# Nanobody mutations at the interface with a DUF1064 protein

The target is a DUF1064 domain-containing protein from Sphingomonadales.

Target sequence: MNGHIHDSRKEARRCNDLHILQSAGAIIGLRNQPRYDFHIAGRPVRMGNGQCARVTLDFAYFEIPGERAVAEDVKGRSKLADSRDWPLRRAIFKALYPEIELREIR

Starting nanobody, numbered sequentially rather than by an antibody scheme: QVQLQESGGGLVQPGGSLRLSCAASGSIFYIYMQGWYRQVPGKERELVATIDDRGSTNFADSARGRFTISRGNAKNTVYLQMNNLKPEDTAVYYCWSVIDGLSRRLTWGQGTQVTVSS

Predicted complex (target, then binder):
Amino acid sequence: MNGHIHDSRKEARRCNDLHILQSAGAIIGLRNQPRYDFHIAGRPVRMGNGQCARVTLDFAYFEIPGERAVAEDVKGRSKLADSRDWPLRRAIFKALYPEIELREIR
Amino acid sequence: QVQLQESGGGLVQPGGSLRLSCAASGSIFYIYMQGWYRQVPGKERELVATIDDRGSTNFADSARGRFTISRGNAKNTVYLQMNNLKPEDTAVYYCWSVIDGLSRRLTWGQGTQVTVSS
């Protein structure tokens, strides 16, 4: 099989680890494939195809205690909309969601 | 500011049923996920059930098959239907939600007591 199988295995392993942490009470609110549509001054940031610019990451959750918001990207830029765009999308995400800690999981 | 208000707790005999409700109010932009935790005095809170904005649900092993979680038509209310209740289900049940506003935040309710005893 191709790189999709390899990527799915890494995500599946991380997903399993995160579910164990949630069952143990170490994290709460685990979401798969969280989507963050970009809005500036209340207006959507639209791409040339009319769609709202966004980032979709692999997981989101809150750590216990402390309720730190975390978002994870297991596969790096290749799973995001465009790897050439990742540095910009990462910067915009961090600016729009400063309370969310973005983690890249290798 | 967002507030969550639980209701529907109470005293029930083993084998009985209760339906918990959680209403969200305030400056709500969007609710991405909602759910229930419970806490037995002297112990840590434990997950009971979650439901996200896509309708996907997740349950703790202790709740699977006995409890269901659903959202109201207006999507500002989440329900936990608890059937075949057992003494070990006795706890304070806390509603929580992940709500978008200025930033995506986790919000907790004040809790509602569920007591299962003869």
């Amino acid at each position: 099989m191709n790189g999709h199988i390899h990527d799915s295995r890494k995500e599946a392993r991380r997903c399993n680890d995160l579910h164990i942490l949630q069952s143990a009470g170490a994290i709460i609110g685990l979401r798969n494939q969280p989507r963050y549509d970009f809005h500036i001054a209340g207006r959507p940031v639209r791409m040339g195809n009319g769609q709202c610019a966004r980032v979709t990451l692999d997981f989101a959750y809150f750590e216990i205690p402390g309720e730190r918001a975390v978002a994870e990207d297991v596969k790096g830029r290749s799973k995001l909309a465009d790897s050439r765009d990742w540095p910009l999308r990462r910067a915009i995400f961090k600016a729009l969601y400063p309370e969310i800690e973005l983690r890249e999981i290798r | 500011q967002v507030q969550l208000q639980e209701s529907g707790g109470g005293l029930v005999q083993p084998g009985g049923s209760l339906r918990l409700s959680c209403a969200a109010s305030g400056s709500i932009f969007y609710i991405y996920m909602q759910g229930w935790y419970r806490q037995v005095p002297g112990k840590e809170r434990e997950l009971v059930a979650t439901i996200d904005d896509r309708g996907s649900t997740n349950f703790a092993d202790s709740a699977r098959g006995r409890f269901t979680i659903s959202r109201g038509n207006a999507k500002n209310t989440v329900y936990l239907q608890m059937n075949n209740l057992k003494p070990e289900d006795t706890a304070v049940y806390y509603c929580w939600s992940v709500i978008d506003g200025l930033s995506r935040r986790l919000t907790w309710g004040q809790g509602t007591q569920v007591t299962v005893s003869s």

All structures and binding outcomes here come from computational prediction, not from measurement.

## The CDR3 loop

Round 1 tests L102M/L106W, and the predicted effect is negative. In the starting nanobody, Leu102 only grazes target Leu96, while Leu106 rests against target Ile28, Phe62 and Glu67. The variant cannot be placed reliably, so its contacts are unknown. Tryptophan may be too bulky for the leucine's site, but the two mutations are not separated. The starting design remains the parent sequence.

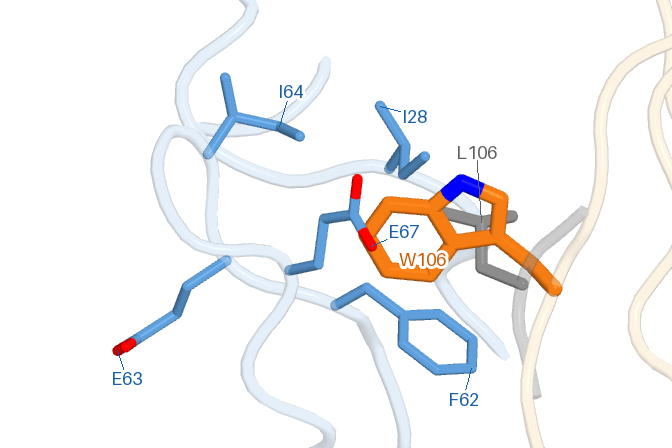
L106W near target Ile28, Phe62, Ile64 and Glu67, with the old side chain gray, the new one orange and target residues blue. Here and below, any dashes link polar atoms that lie close in one sampled model; the description keeps to bonds found in a majority of the models.

With I99G/S103P in round 2, computed binding goes up sharply. Binder position 99 has no stable contact before or after, and Pro103 gives up the serine's hydrogen bond to target Glu99. The pose shifts, bringing binder Tyr32 against target Gly29, with a hydrogen bond to its backbone. Glycine permits unusual backbone angles and proline restricts them, so the benefit may lie in the shape of CDR3. Both mutations enter the parent sequence.

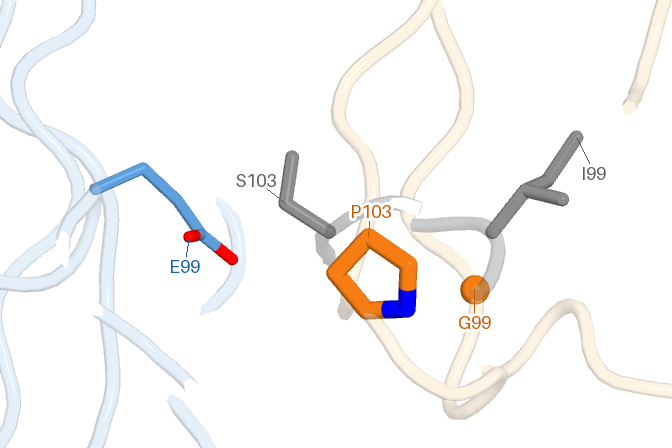
S103P and I99G, shown with target Glu99.

## Around target Ser23 and Arg31

Round 3, Y32K/N58D, underperforms badly in silico. Binder Tyr32 lies against target Gly29 and Arg31, whereas lysine hardly reaches Arg31 and shares its positive charge. In CDR2, Asp58 loses the asparagine's hydrogen bond to target Ser23. The pose shifts, and binder Tyr37 loses its hold on target Gly25 and Ile64. Either mutation could be responsible, and neither is kept.

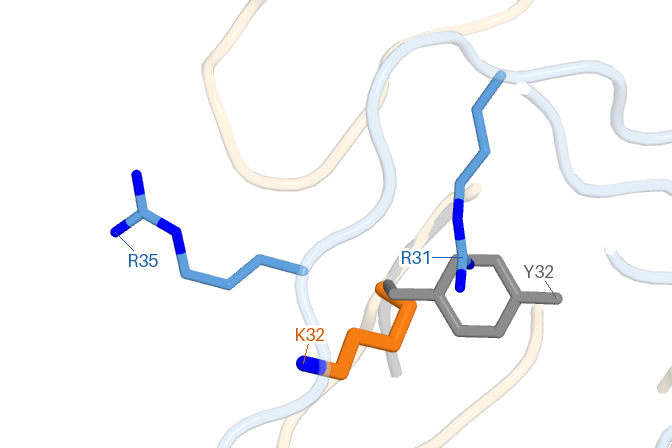
Y32K near target Arg31 and Arg35, with the old binder overlaid on the new pose.

For D53P/N58G in round 4, the predicted effect is strongly negative. In the parent sequence, Asp53 only brushes target Arg31, and Asn58 hydrogen-bonds to target Ser23. Glycine has no side chain to make that bond, and both mutations could reshape CDR2. No dependable pose emerges to check either idea.

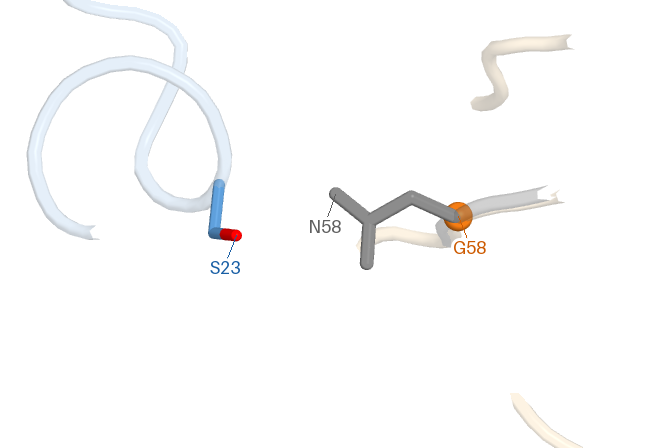
N58G beside target Ser23, with the variant overlaid on the earlier design's pose.

Round 5 brings D53G/D100R, and computed binding falls steeply. Binder Asp100 forms a salt bridge with target Arg31, so an arginine here would swap attraction for likely repulsion. D53G removes another acid from the same neighbourhood. The charge argument is only an inference, since the variant's placement is uncertain.

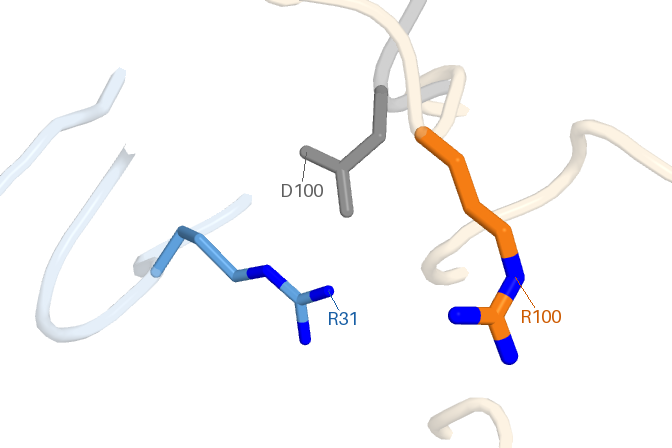
D100R beside target Arg31, with the variant overlaid on the earlier design's pose.

D100E/L102H, in round 6, underperforms the parent sequence in silico. Glu100 keeps the salt bridge to target Arg31, and His102 touches target Tyr97 as the leucine does. Farther away, binder Asn58 loses its hydrogen bond to target Ser23. The contacts at the mutated positions do not explain the decline, and the variant is dropped.

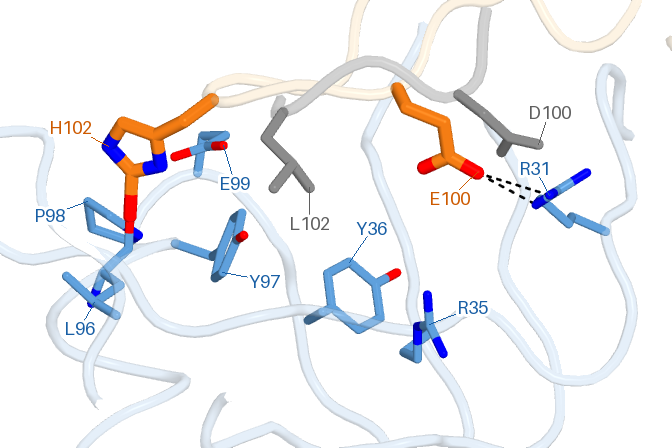
L102H and D100E among target Arg31, Arg35, Tyr36, Tyr97 and Glu99.

Round 7 tries Y32W/P103I, with a large negative predicted effect. Trp32 still meets target Arg31 but loses the tyrosine's packing and backbone hydrogen bond at target Gly29, suggesting that aromatic character alone is not enough. Ile103 makes no lasting contact and removes the proline's restraint on the loop. The parent sequence stays as it is.

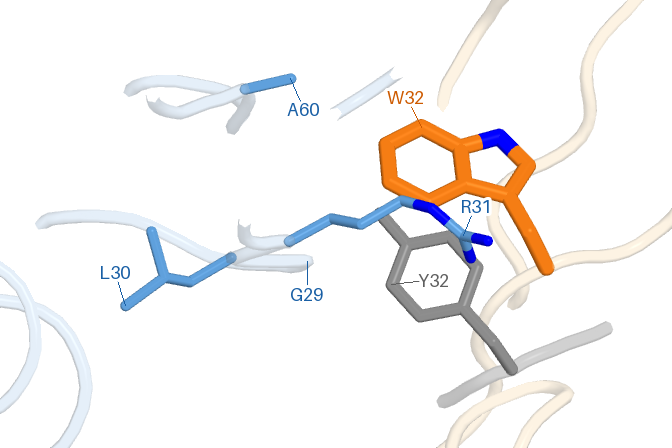
Y32W near target Gly29, Leu30, Arg31 and Ala60.

In round 8, D100S/L106Y sends computed binding far down. Ser100 loses the salt bridge to target Arg31. Tyr106 keeps the leucine's partners, target Ile28, Phe62 and Glu67, and adds a hydrogen bond to Glu67, but the nanobody now docks differently. The extra bond does not rescue the pair, which is discarded.

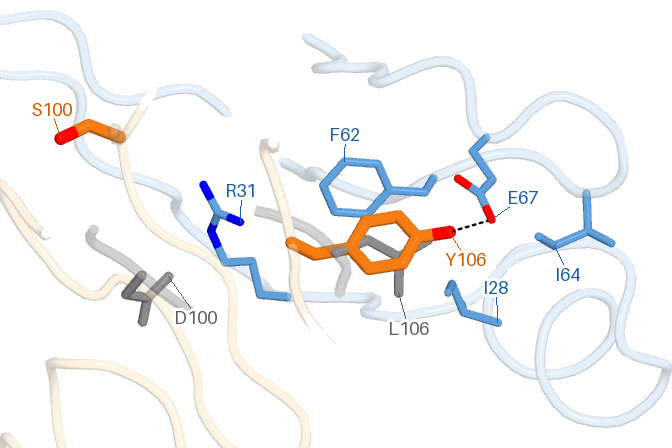
L106Y and D100S with target Ile28, Arg31, Phe62, Ile64 and Glu67.

## CDR2, CDR3 and the surface around target Phe62

Round 9, N58L/R104L, outperforms the parent sequence in silico. Binder Arg104 places a positive charge near target Arg31, whereas leucine lies against Arg31, Ala60 and Phe62 without that repulsion. Leu58 trades the hydrogen bond to target Ser23 for nonpolar contact with it. Binder Tyr32 now bonds to the backbone of target Leu30 instead of Gly29, and the backbone of binder Asp100 bonds to Arg31. Relief of the like-charge pairing is a plausible cause, though not an isolated one. Both mutations are carried forward.

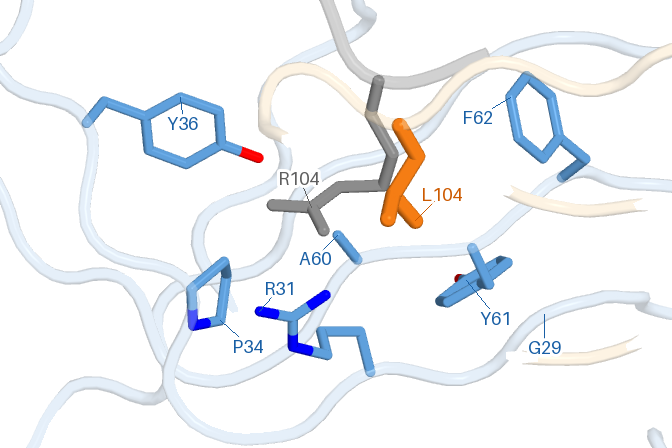
R104L among target Arg31, Pro34, Tyr36, Ala60 and Phe62.

The predicted effect of L58T/L102T in round 10 is negative. Thr58 no longer holds contact with target Ser23. Binder Leu102 now spans target Pro34, Arg35 and Tyr36, while threonine touches Tyr36 and Tyr97 instead. The shorter, more polar side chains probably cover these surfaces less well, and the leucines stay.

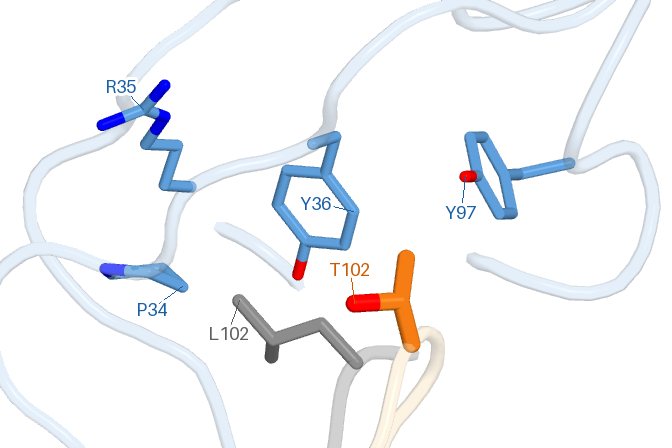
L102T beside target Pro34, Arg35, Tyr36 and Tyr97.

Round 11 tests L104I/R105S, and computed binding is essentially unchanged. Ile104 keeps the leucine's contacts with target Arg31, Ala60 and Phe62 and adds Tyr61. Binder position 105 only skims Phe62 as either arginine or serine. A similarly sized aliphatic side chain thus seems acceptable at 104, but with no advantage the parent sequence is retained.

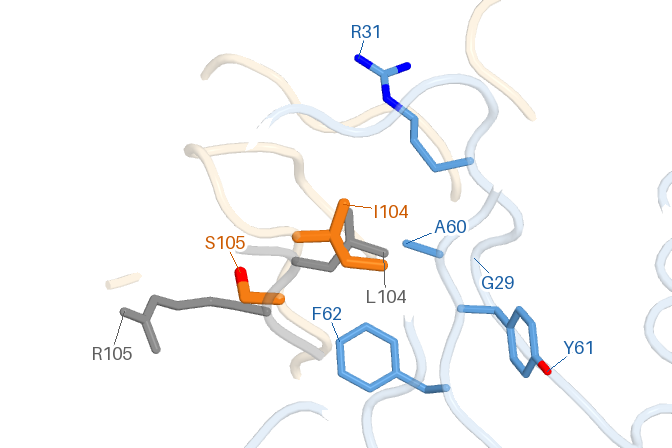
L104I and R105S near target Arg31, Ala60, Tyr61 and Phe62.

With L102I/L104Q in round 12, computed binding goes down. Like the earlier threonine, Ile102 leaves target Pro34 and Arg35 and touches Tyr36 and Tyr97, so branching next to the backbone may suit this site poorly. Gln104 gains a hydrogen bond to the backbone of target Gly29 but loses Ala60, and it puts a polar amide beside the Phe62 ring. Neither mutation is adopted.

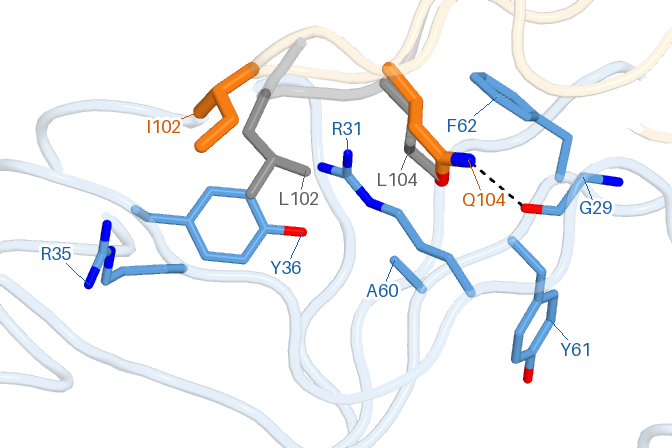
L104Q and L102I with target Gly29, Arg31, Arg35, Tyr36, Ala60 and Phe62.

Round 13 introduces L58I/G101K, and the predicted effect is positive. Where Leu58 touches target Ser23, isoleucine reaches both Gln22 and Ser23 on that helix. Binder Val98 also comes into contact with target Phe62. Position 101 has no persistent partner as glycine or lysine. The broader packing at 58 is the visible explanation, although the lysine could act through loop shape or charge. This variant becomes the parent sequence.

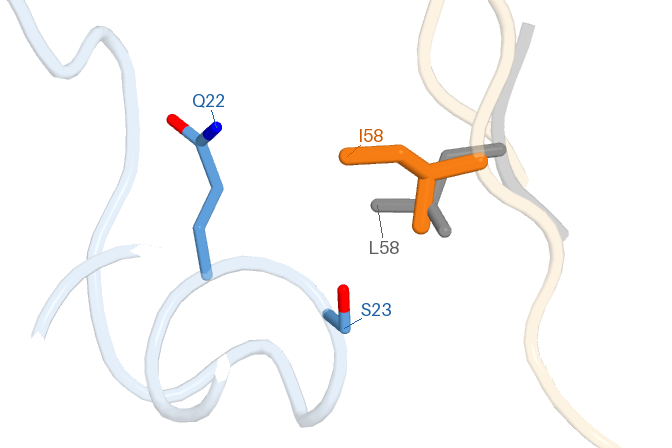
L58I against target Gln22 and Ser23.

L102Y/L106P, in round 14, falls far short of the new parent sequence in silico. Tyr102 loses the leucine's contacts with target Pro34, Arg35 and Tyr36. Pro106 keeps target Phe62 and Glu67 but no longer reaches Ile28, and the nanobody takes a different pose. Losing hydrophobic support at two points along CDR3 probably accounts for the drop.

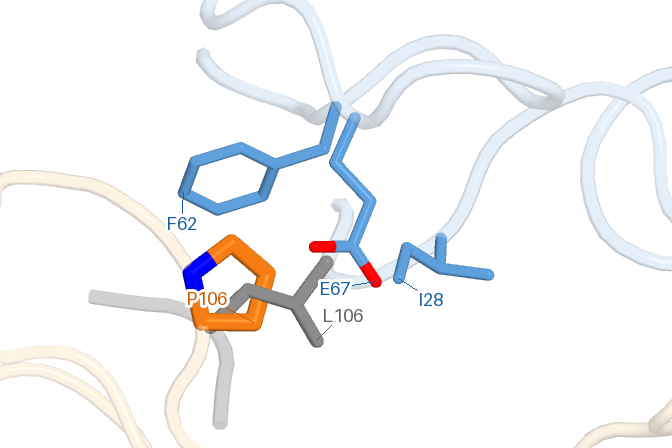
L106P near target Ile28, Phe62 and Glu67.

For P103R/L104F in round 15, the predicted effect is heavily negative. Binder Pro103 sits against target Tyr97, while arginine makes only glancing contact with target Glu99. Phe104 leaves target Ala60 and Phe62 for Tyr36 and Ile100. The pose shifts, and binder Leu102 loses target Pro34 and Tyr36. A larger ring and a less constrained backbone could each displace the loop, and neither mutation is kept.

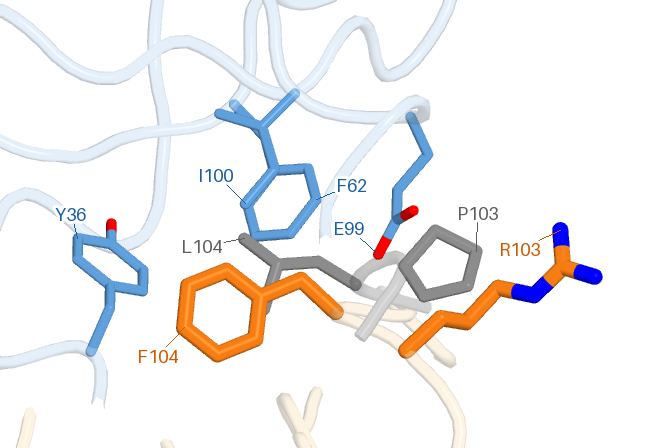
L104F and P103R near target Tyr36, Phe62, Glu99 and Ile100, with the old binder overlaid on the new pose.

In round 16, D100E/L106R lowers computed binding. Glu100 forms a salt bridge with target Arg31 in place of the aspartate's backbone hydrogen bond. Arg106 forms one with target Glu67 but abandons Ile28 and Phe62, and the docking changes. Charge pairing appears to be a poor trade for the leucine's hydrophobic contacts, so the parent sequence stands.

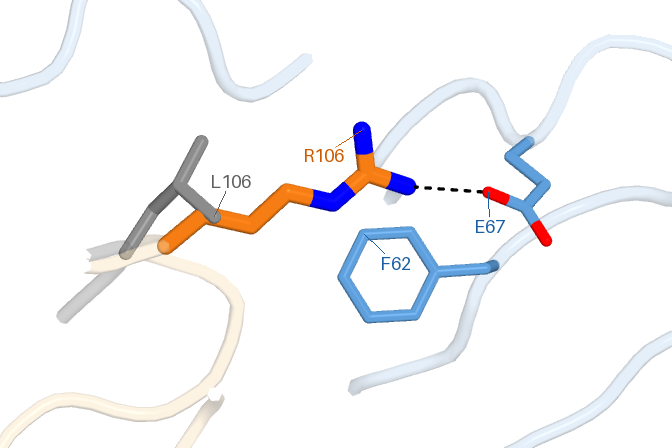
L106R near target Phe62 and Glu67, with the old binder overlaid on the new pose.

## CDR1 and CDR3 around target Ile28 to Arg31

Round 17, Y32D/L106I, underperforms by a wide margin in silico. Asp32 makes a salt bridge with target Arg31 but loses the tyrosine's packing and backbone hydrogen bond at target Leu30. Ile106 preserves the leucine's partners, which makes position 32 the likelier cause. The binder framework also loses contacts, Tyr37 with target Gly25 and Trp108 with target Ile64. The pair is set aside.

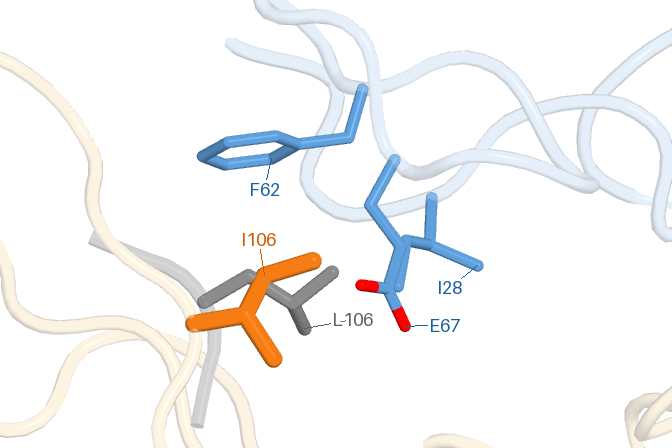
L106I against target Ile28, Phe62 and Glu67.

With Y32M/L104I in round 18, computed binding drops sharply. Met32 loses target Leu30 and scarcely meets Arg31. The pose shifts, and Ile104 moves from target Ala60 and Phe62 to Tyr97 and Glu99. Because L104I is tolerated in round 11, albeit in a slightly different background, suspicion falls mainly on the missing tyrosine. The parent sequence is unchanged.

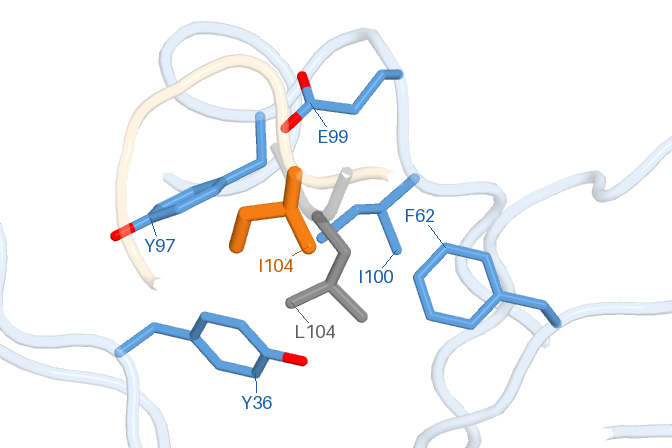
L104I near target Tyr36, Phe62, Tyr97, Glu99 and Ile100, with the old binder overlaid on the new pose.

Round 19 tests Y32G/G99V, and the predicted effect is strongly negative. Glycine removes the ring that lies against target Leu30 and Arg31. Val99 restores a branched side chain at a binder position with no regular target contact, possibly undoing the loop shape from round 2. The pose is too uncertain to confirm either explanation, and the variant is not kept.

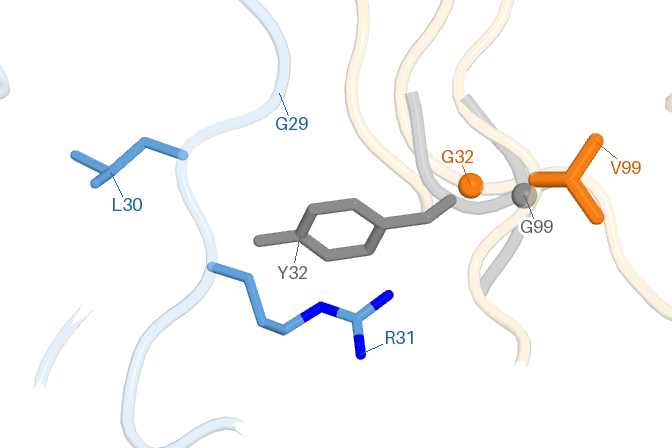
Y32G and G99V with target Gly29, Leu30 and Arg31, the variant overlaid on the earlier design's pose.

## The whole interface

The best design is the round 13 variant, which differs from the start by N58I/I99G/G101K/S103P/R104L. Its computed binding is far better than that of the starting nanobody, and its interface is predicted with confidence.

Final sequence: QVQLQESGGGLVQPGGSLRLSCAASGSIFYIYMQGWYRQVPGKERELVATIDDRGSTIFADSARGRFTISRGNAKNTVYLQMNNLKPEDTAVYYCWSVGDKLPLRLTWGQGTQVTVSS

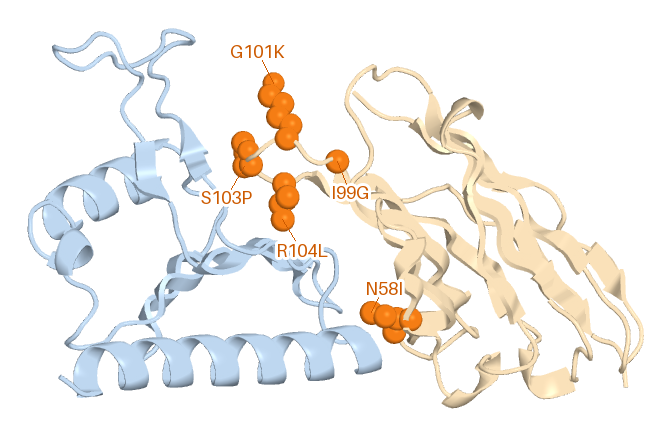
The final complex, with the target pale blue, the binder pale orange and side chains that differ from the start as orange spheres.

The predictions favor a largely nonpolar binder surface over target Ile28, Phe62 and Ile64. Binder Tyr37, Trp96, Val98, Leu106 and Trp108 cover this patch, with hydrogen bonds from Tyr37 to the backbone of target Gly25 and from Trp108 to target Glu67. Of these binder positions only 106 is varied, and leucine fares best.

In CDR1, the predictions favor Tyr32, which lies along target Leu30 and Arg31 and bonds to the Leu30 backbone. In CDR2, they favor isoleucine at 58 against target Gln22 and Ser23. In CDR3, they favor Asp100 near target Arg31, Leu102 across target Pro34 to Tyr36, and leucine or perhaps isoleucine at 104 against target Ala60 and Phe62. Gly99 and Pro103 probably shape the loop that presents them.

The predictions argue against positive charge near target Arg31, replacing binder Tyr32, larger aromatic rings at binder positions 102, 104 and 106, and giving up hydrophobic packing for a salt bridge or hydrogen bond. Every mutation is tested as part of a pair, so these preferences for single positions remain inferences.